# Minibinder variants against 3-dehydroquinate dehydratase

The target was 3-dehydroquinate dehydratase from Francisella tularensis subsp. mediasiatica.

Target sequence: MDVLVINGPNLNLLGTRQPRFYGHKTLADINNDLLKIAKENNINIDFYQSNHEGQIIDKIQQTAAKIIIINPAAFTHTSVAIRDAFLAINKPFIEIHLSNIYNREEFRTKSFLSDIAYGCIFGFGPNGYTLALIEAINYINMKGE

Starting binder sequence: SEEARRARLRAEVSELVKELAAKLGDEGNGDHIEEIRQIMEQLRRKLKQLPEPVVVTLPSGREVAFRVHN

The two are predicted to dock like this:
Amino acid sequence: MDVLVINGPNLNLLGTRQPRFYGHKTLADINNDLLKIAKENNINIDFYQSNHEGQIIDKIQQTAAKIIIINPAAFTHTSVAIRDAFLAINKPFIEIHLSNIYNREEFRTKSFLSDIAYGCIFGFGPNGYTLALIEAINYINMKGE
Amino acid sequence: SEEARRARLRAEVSELVKELAAKLGDEGNGDHIEEIRQIMEQLRRKLKQLPEPVVVTLPSGREVAFRVHN
């Protein structure tokens, strides 16, 4: 397993609710686009979505992936536990958000993850996943050099 | 000066981000992967020299942000 993509709470509803705010692509559409890119680059990729903080923590602890791409959704602003899970494992992760979180409610402008993330990509909508995967592939290839 | 150097870097990052957005197309695009990867490599090198996230307003009016941790 090379890359694990984790999607946090409510992202299973992507493309069907608030499409003006988050776009029209479903999570399945995004995953299919990422599968195409991963296949073209000989990268093994897996996907996981949960509304449950503890399940995300367990997945982070248990994954064999070399790098994690995470859209933590609302847990971005609340979860010391997910932050501590990432600090406990020695694996890089790329934090993404569909929107620019710095231009939302005050309690949504702060991330518990961004200061420890390998990188952050905010505001590109579904394209943020594509950019994160390209960077994850670059990371894996640099490790092989 | 360091302030002037960082201002130039932010301007360079902004132009690269605009180029990146143009190559991505609507919903992600495998046809431009090598070009996007090369732009991302340049962005990474420049972003590592900047302490704060860089926020860029695209021609569409959409705001995006990038950061790479050292």

Binding was never measured; all structures and outcomes here were computed predictions.

## 1. A65M/H69V

The predicted effect of A65M/H69V on binding was negligible, and the starting design remained the current lead. Binder positions 65, in strand 2, and 69, in the loop beyond it, kept their backbone hydrogen bonds to target F122 and Y118, respectively, although M65 lost alanine's contact with target Y102. Such bonds need no particular side chain, which may explain the tolerance.

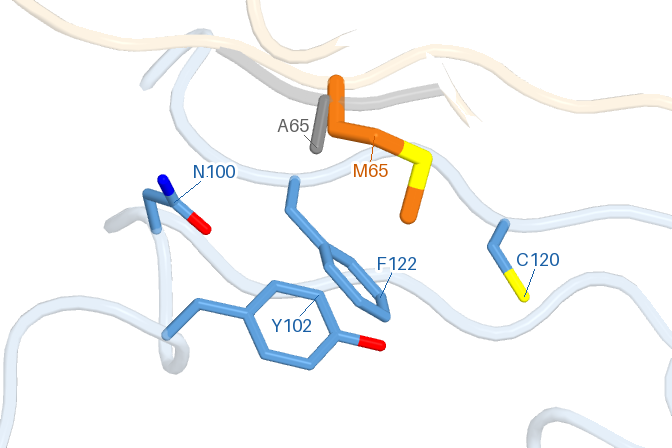
A65M, with the old side chain in gray, the new one in orange and target N100, Y102, C120 and F122 in blue. Only one of the repeated predictions is pictured each time, with dashes for its possible hydrogen bonds; the text counts only contacts that most of the models share.

## 2. M40R

M40R was introduced in helix 2, and predicted binding declined sharply. Binder M40 had rested against target L131, whereas the mutant could not be placed reliably on the target. With no new contacts to inspect, one plausible explanation was the cost of burying a charge against a hydrophobic surface.

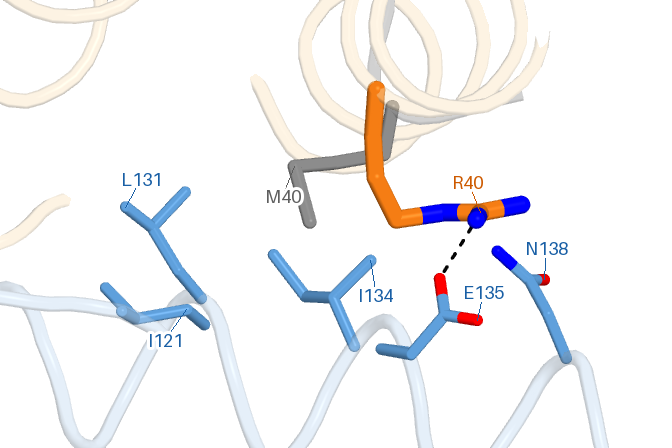
M40R with target I121, L131, I134, E135 and N138.

## 3. E27D/R62W

Modelled affinity after E27D/R62W stood far below that of the current lead. The shorter acid at binder loop position 27 lost its packing and backbone hydrogen bond with target K25. In strand 2, arginine's hydrogen bond to the target G123 backbone gave way to a bulky tryptophan that only grazed target F21 and G123. This design alone could not apportion the damage.

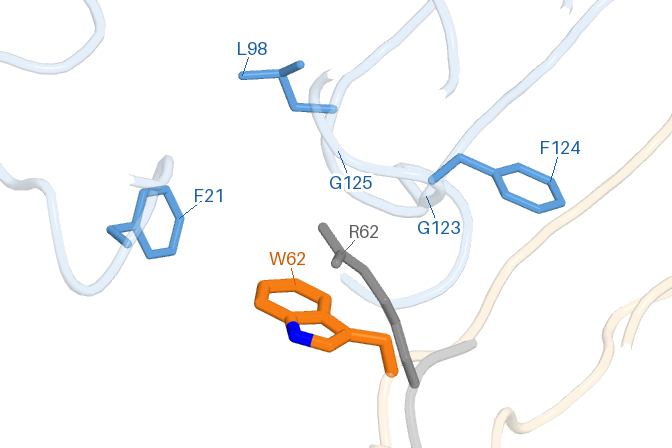
R62W with target F21, L98, G123, F124 and G125.

## 4. R44K

The computed effect of R44K on binding was negative. Lysine at this helix 2 position preserved the packing and salt bridge with target E135, so positive charge alone seemed insufficient. Binder E41 gained a hydrogen bond to target N138 but also came close to target E135, and repulsion between the two acids may have contributed.

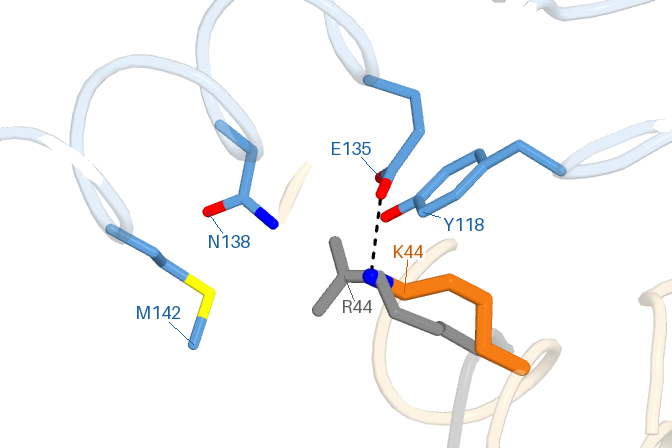
R44K with target Y118, E135, N138 and M142.

## 5. L24Q

In this binder, L24Q reduced predicted binding. The helix 1 leucine had contacted target F124, N127 and L131; glutamine retained the last two but lost the aromatic ring. A polar amide was probably a poor substitute for a hydrocarbon between two hydrophobic target side chains.

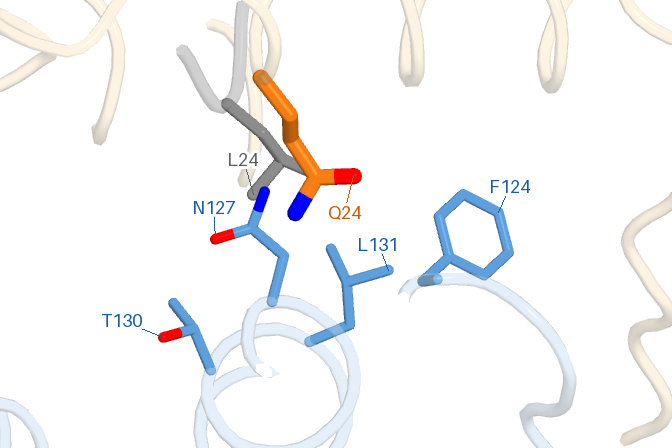
L24Q with target F124, N127, T130 and L131.

## 6. S60G/E63K

Under S60G/E63K, the interface was expected to be about as strong as before, and the lead was unchanged. Binder loop position 60 had no stable target contact in either form. In strand 2, E63 had hydrogen-bonded to target N100, while K63 only brushed target N100 and G123. That polar contact appeared dispensable.

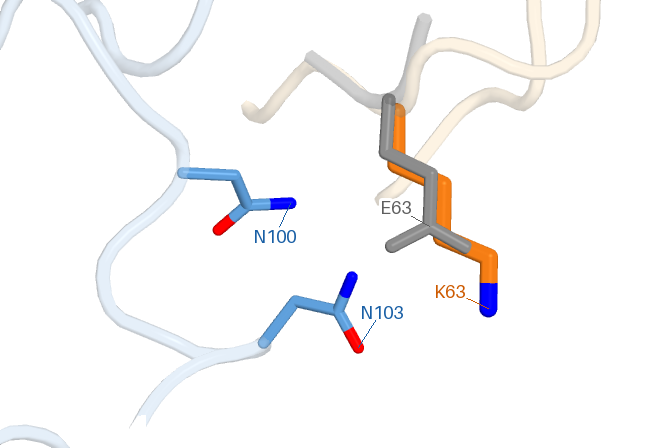
E63K with target N100 and N103.

## 7. F66E

The prediction for F66E was unfavorable. Binder F66, in strand 2, had lain against target I121 and F124, and glutamate reached only F124. Stripping water from a carboxylate beside this nonpolar patch likely cost more than was recovered by a new hydrogen bond from binder R37 to target N138.

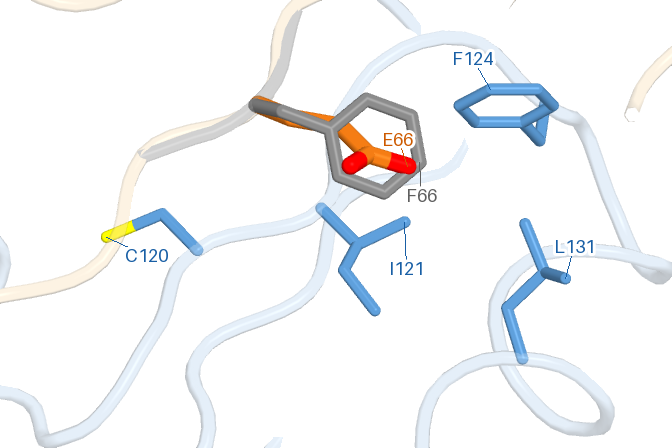
F66E with target C120, I121, F124 and L131.

## 8. V64I

V64I was made in strand 2, and the outcome was a decline in computed binding. Isoleucine touched target G123 and F124 as valine had, but binder R62 lost its hydrogen bond to the target G123 backbone, and binder P53 left target Y102. The extra carbon may have nudged the strand out of a close fit.

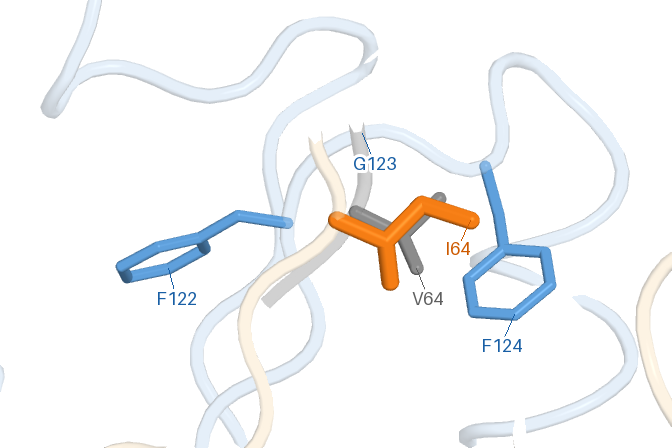
V64I with target F122, G123 and F124.

## 9. D26Q/V64W

Predicted affinity after D26Q/V64W fell far below that of the current lead. Binder position 26, at the end of helix 1, gave up only a marginal contact with target N127. Binder W64 kept target F124 but lost G123. Crowding by the large ring would fit the V64I result, although the paired mutations left the cause open.

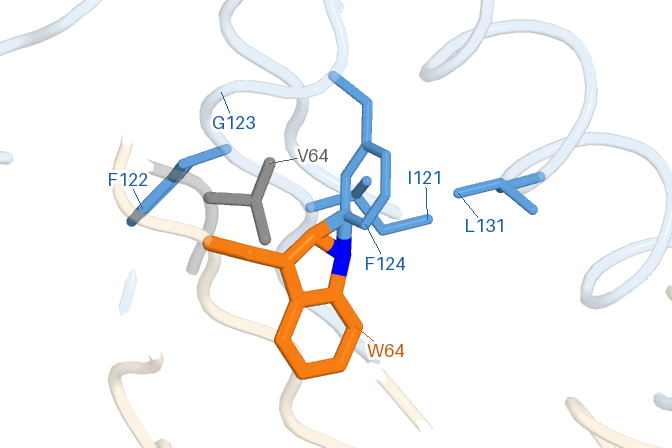
V64W with target I121, F122, G123, F124 and L131.

## 10. G25L/R62H

The effect of G25L/R62H on modelled binding was negative. In helix 1, L25 lacked the backbone hydrogen bond that glycine had made to target N127. Binder H62 traded arginine's bond to target G123 for a hydrogen bond to target N100 and contact with Y102. The binder also shifted on the target, and neither mutation could be singled out.

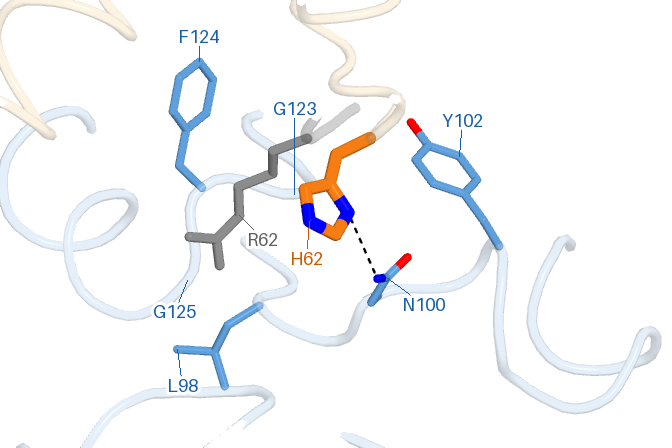
R62H with target N100, Y102, G123 and nearby residues.

## 11. D26Q

On its own, D26Q did not appreciably alter predicted binding and was not kept. Aspartate's faint contact with target N127 disappeared, as did the backbone hydrogen bonds from binder G25 and G28 to that residue, suggesting that these contributed little. The result also pointed to V64W as the main liability in design 9.

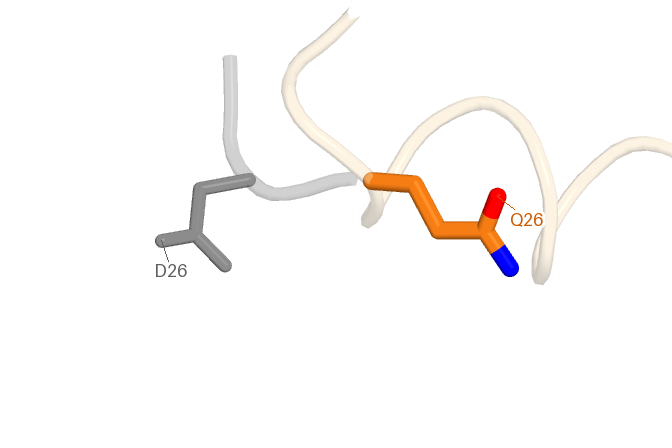
D26Q, with the old binder laid onto the new pose and no target residue near enough to draw.

## 12. R62T

With R62T, the modelled interface became neither clearly stronger nor weaker, so the lead stayed. Threonine only skimmed target G123, without arginine's hydrogen bond to its backbone. Loss of that bond was therefore unlikely, by itself, to explain the poorer designs carrying W62, H62 or I64.

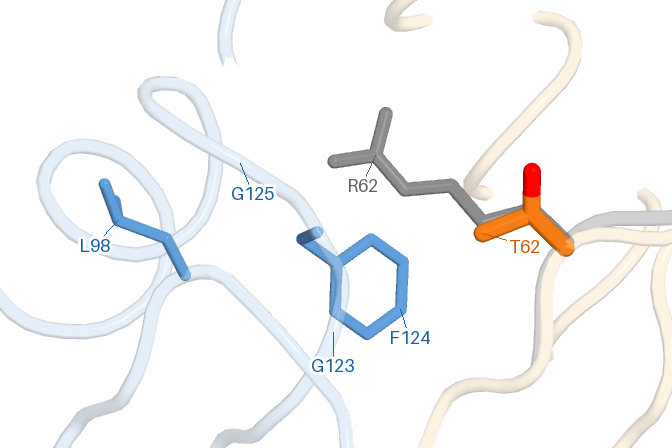
R62T with target L98, G123, F124 and G125.

## 13. P53M

The prediction for P53M was favorable, and this design became the current lead. Proline in this binder loop had touched only target Y102, whereas methionine also reached target C120 and F122. The longer, flexible side chain probably covered more hydrophobic surface, outweighing the lost contact between binder A65 and target Y102.

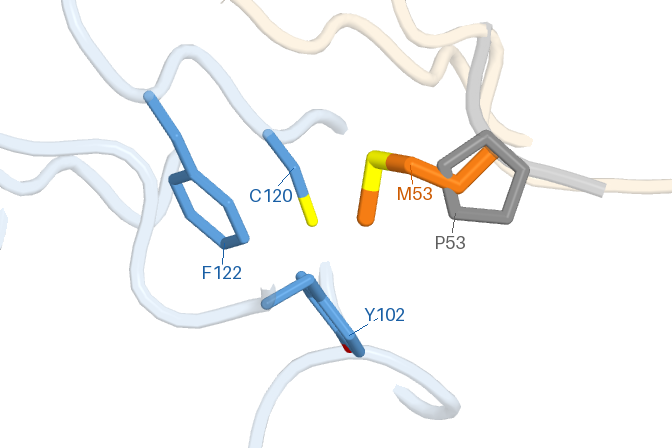
P53M with target Y102, C120 and F122.

## 14. R67G

R67G was made in strand 2 of the new lead, and computed binding declined slightly. Glycine kept the backbone hydrogen bond with target C120 but lost arginine's packing there and its hydrogen bond to the target S114 backbone. Survival of the strand pairing may have kept the penalty small.

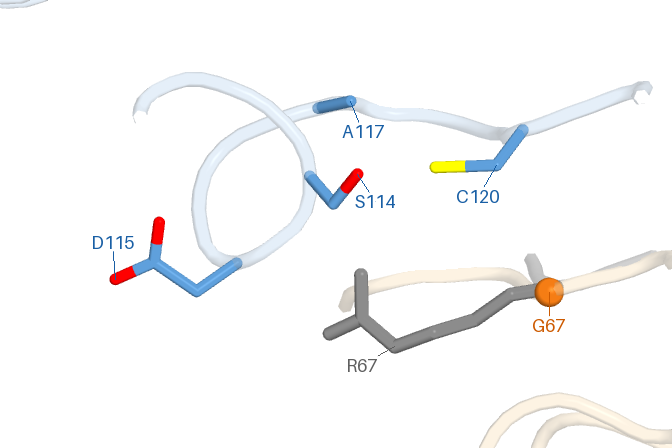
R67G with target S114, D115, A117 and C120.

## 15. F66M/R67G

Predicted affinity after F66M/R67G stood above that of the current lead, and both mutations were carried forward. Binder G67 again kept only its backbone bond with target C120. Binder M66 contacted target F124 but no longer I121, while binder L20 gained contact with F124.

Because R67G alone had been slightly unfavorable, the gain was attributable to F66M, at least alongside glycine. Both E66 and M66 had lost target I121, so their opposite outcomes more likely reflected chemistry: methionine stayed nonpolar, and its flexibility may have let neighbors settle around the target ring.

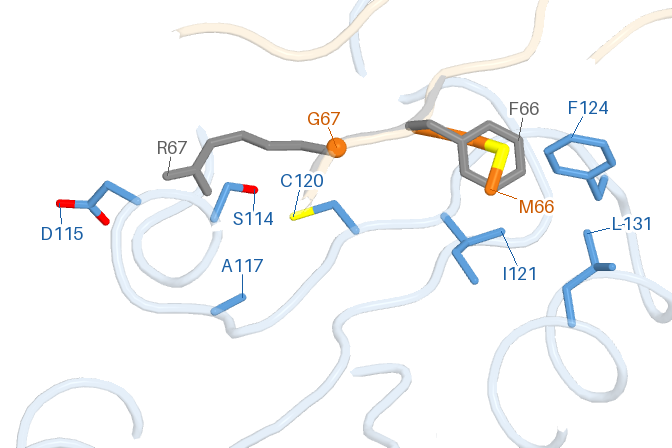
F66M/R67G with target S114, C120, I121, F124 and nearby residues.

## 16. M53P

The computed effect of the reversion M53P was roughly neutral, and the lead retained methionine. Proline lost target F122 but now reached both Y102 and C120, while binder E52 picked up target F107 and R108. These contacts may have compensated, so methionine's earlier advantage seemed to depend on the surrounding sequence.

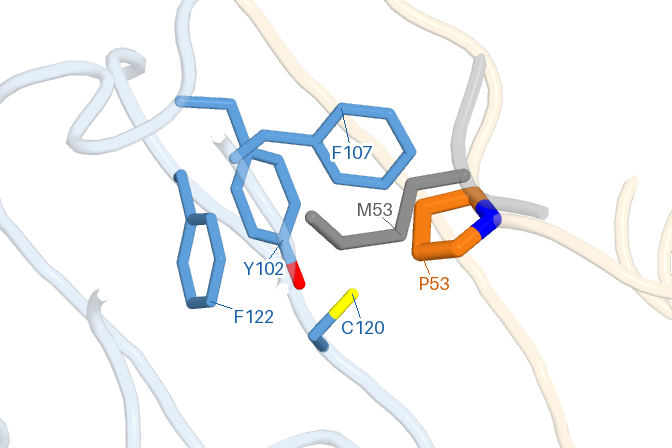
M53P with target Y102, F107, C120 and F122.

## 17. E27D

In this binder, E27D left predicted binding essentially unchanged and was not adopted. Aspartate again lost glutamate's contacts with target K25, while binder N29 gained a hydrogen bond to target D33. This implicated R62W in the large decline of design 3, with the caveat that the lead had since changed.

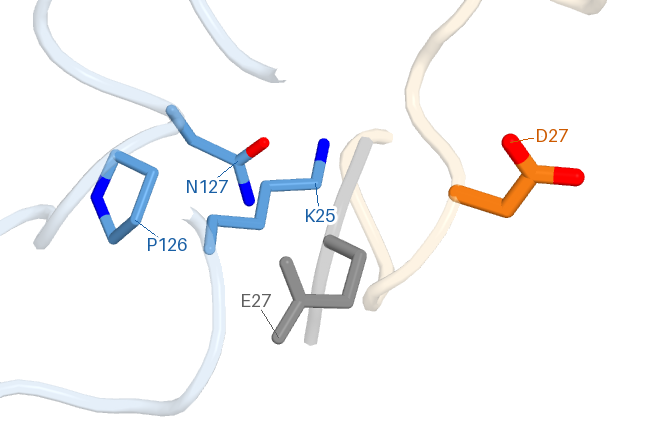
E27D with target K25, P126 and N127.

## 18. G28M

Under G28M, the interface was predicted to remain about equally strong, and the lead kept glycine. This binder loop position exchanged a backbone hydrogen bond to target N127 for packing against target T130. The two interactions may have been similar in value, or both minor.

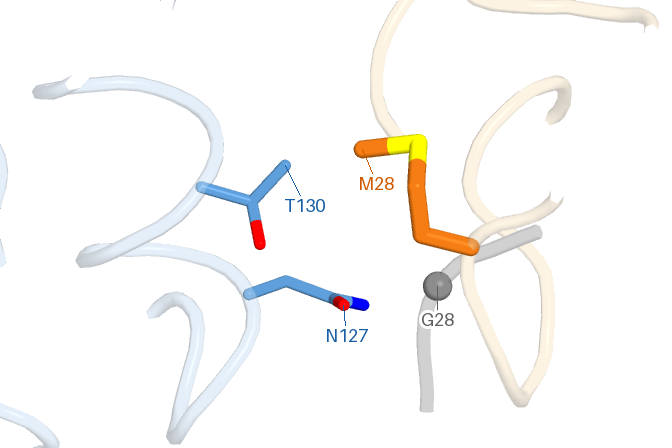
G28M with target N127 and T130.

## 19. G67S

The predicted effect of G67S on binding was favorable, making this design the current lead. Serine kept the backbone pairing with target C120 and added a side-chain hydrogen bond to that residue's backbone. Binder R44 also gained packing against target E135 and N138 and a hydrogen bond to N138. The small hydroxyl plausibly reinforced the pairing, and serine may have steadied a strand that glycine left flexible.

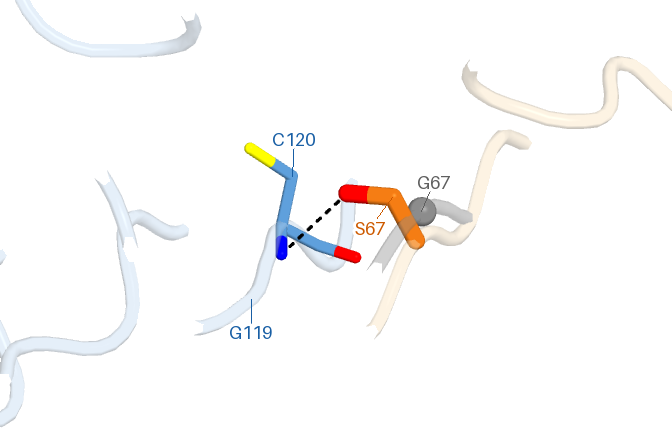
G67S with target G119 and C120.

## The final design and what the target favored

Design 19 was the best overall. It differed from the start by P53M/F66M/R67S and was predicted to bind far better, through a confidently modelled interface.

Final binder sequence: SEEARRARLRAEVSELVKELAAKLGDEGNGDHIEEIRQIMEQLRRKLKQLPEMVVVTLPSGREVAMSVHN

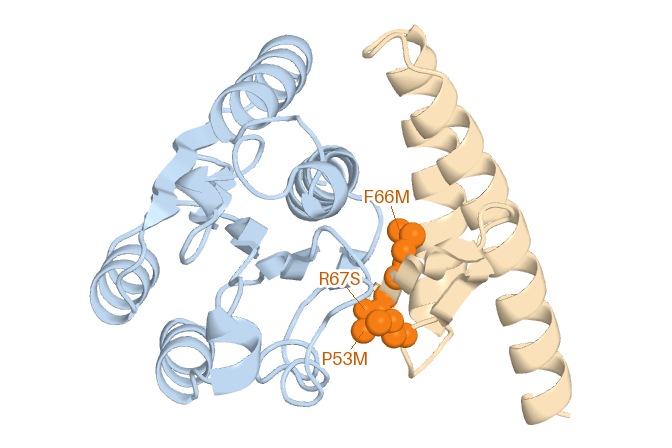
The final complex, with the target in pale blue, the binder in pale orange and side chains that differ from the start as orange spheres.

The predictions favored a binder that paired a strand with the target's own, through backbone hydrogen bonds from binder positions 65, 67 and 69 to target F122, C120 and Y118. Along that strand they preferred compact valine at 64 against target G123 and F124, flexible nonpolar methionine at 66 against F124, and a small hydrogen-bonding serine at 67. Methionine at binder position 53 covered target C120 and F122, although proline did about as well in a later background.

From the helices, the predictions favored hydrophobic cover: binder L20 and L24 on target F124 and L131, and binder M40 on target L131 and I134. Binder I33 and I36, never varied, extended this cover to target I37 and I134. Arginine was preferred to lysine at binder position 44, facing target E135 and N138.

The predictions disfavored charged or polar replacements in the binder's hydrophobic contacts (M40R, F66E, L24Q), extra bulk at 64 and probably tryptophan at 62. Peripheral contacts from binder positions 26, 27, 28, 62 and 63 could be given up at little predicted cost, so the priority was a well-paired strand with closely fitting nonpolar side chains around it.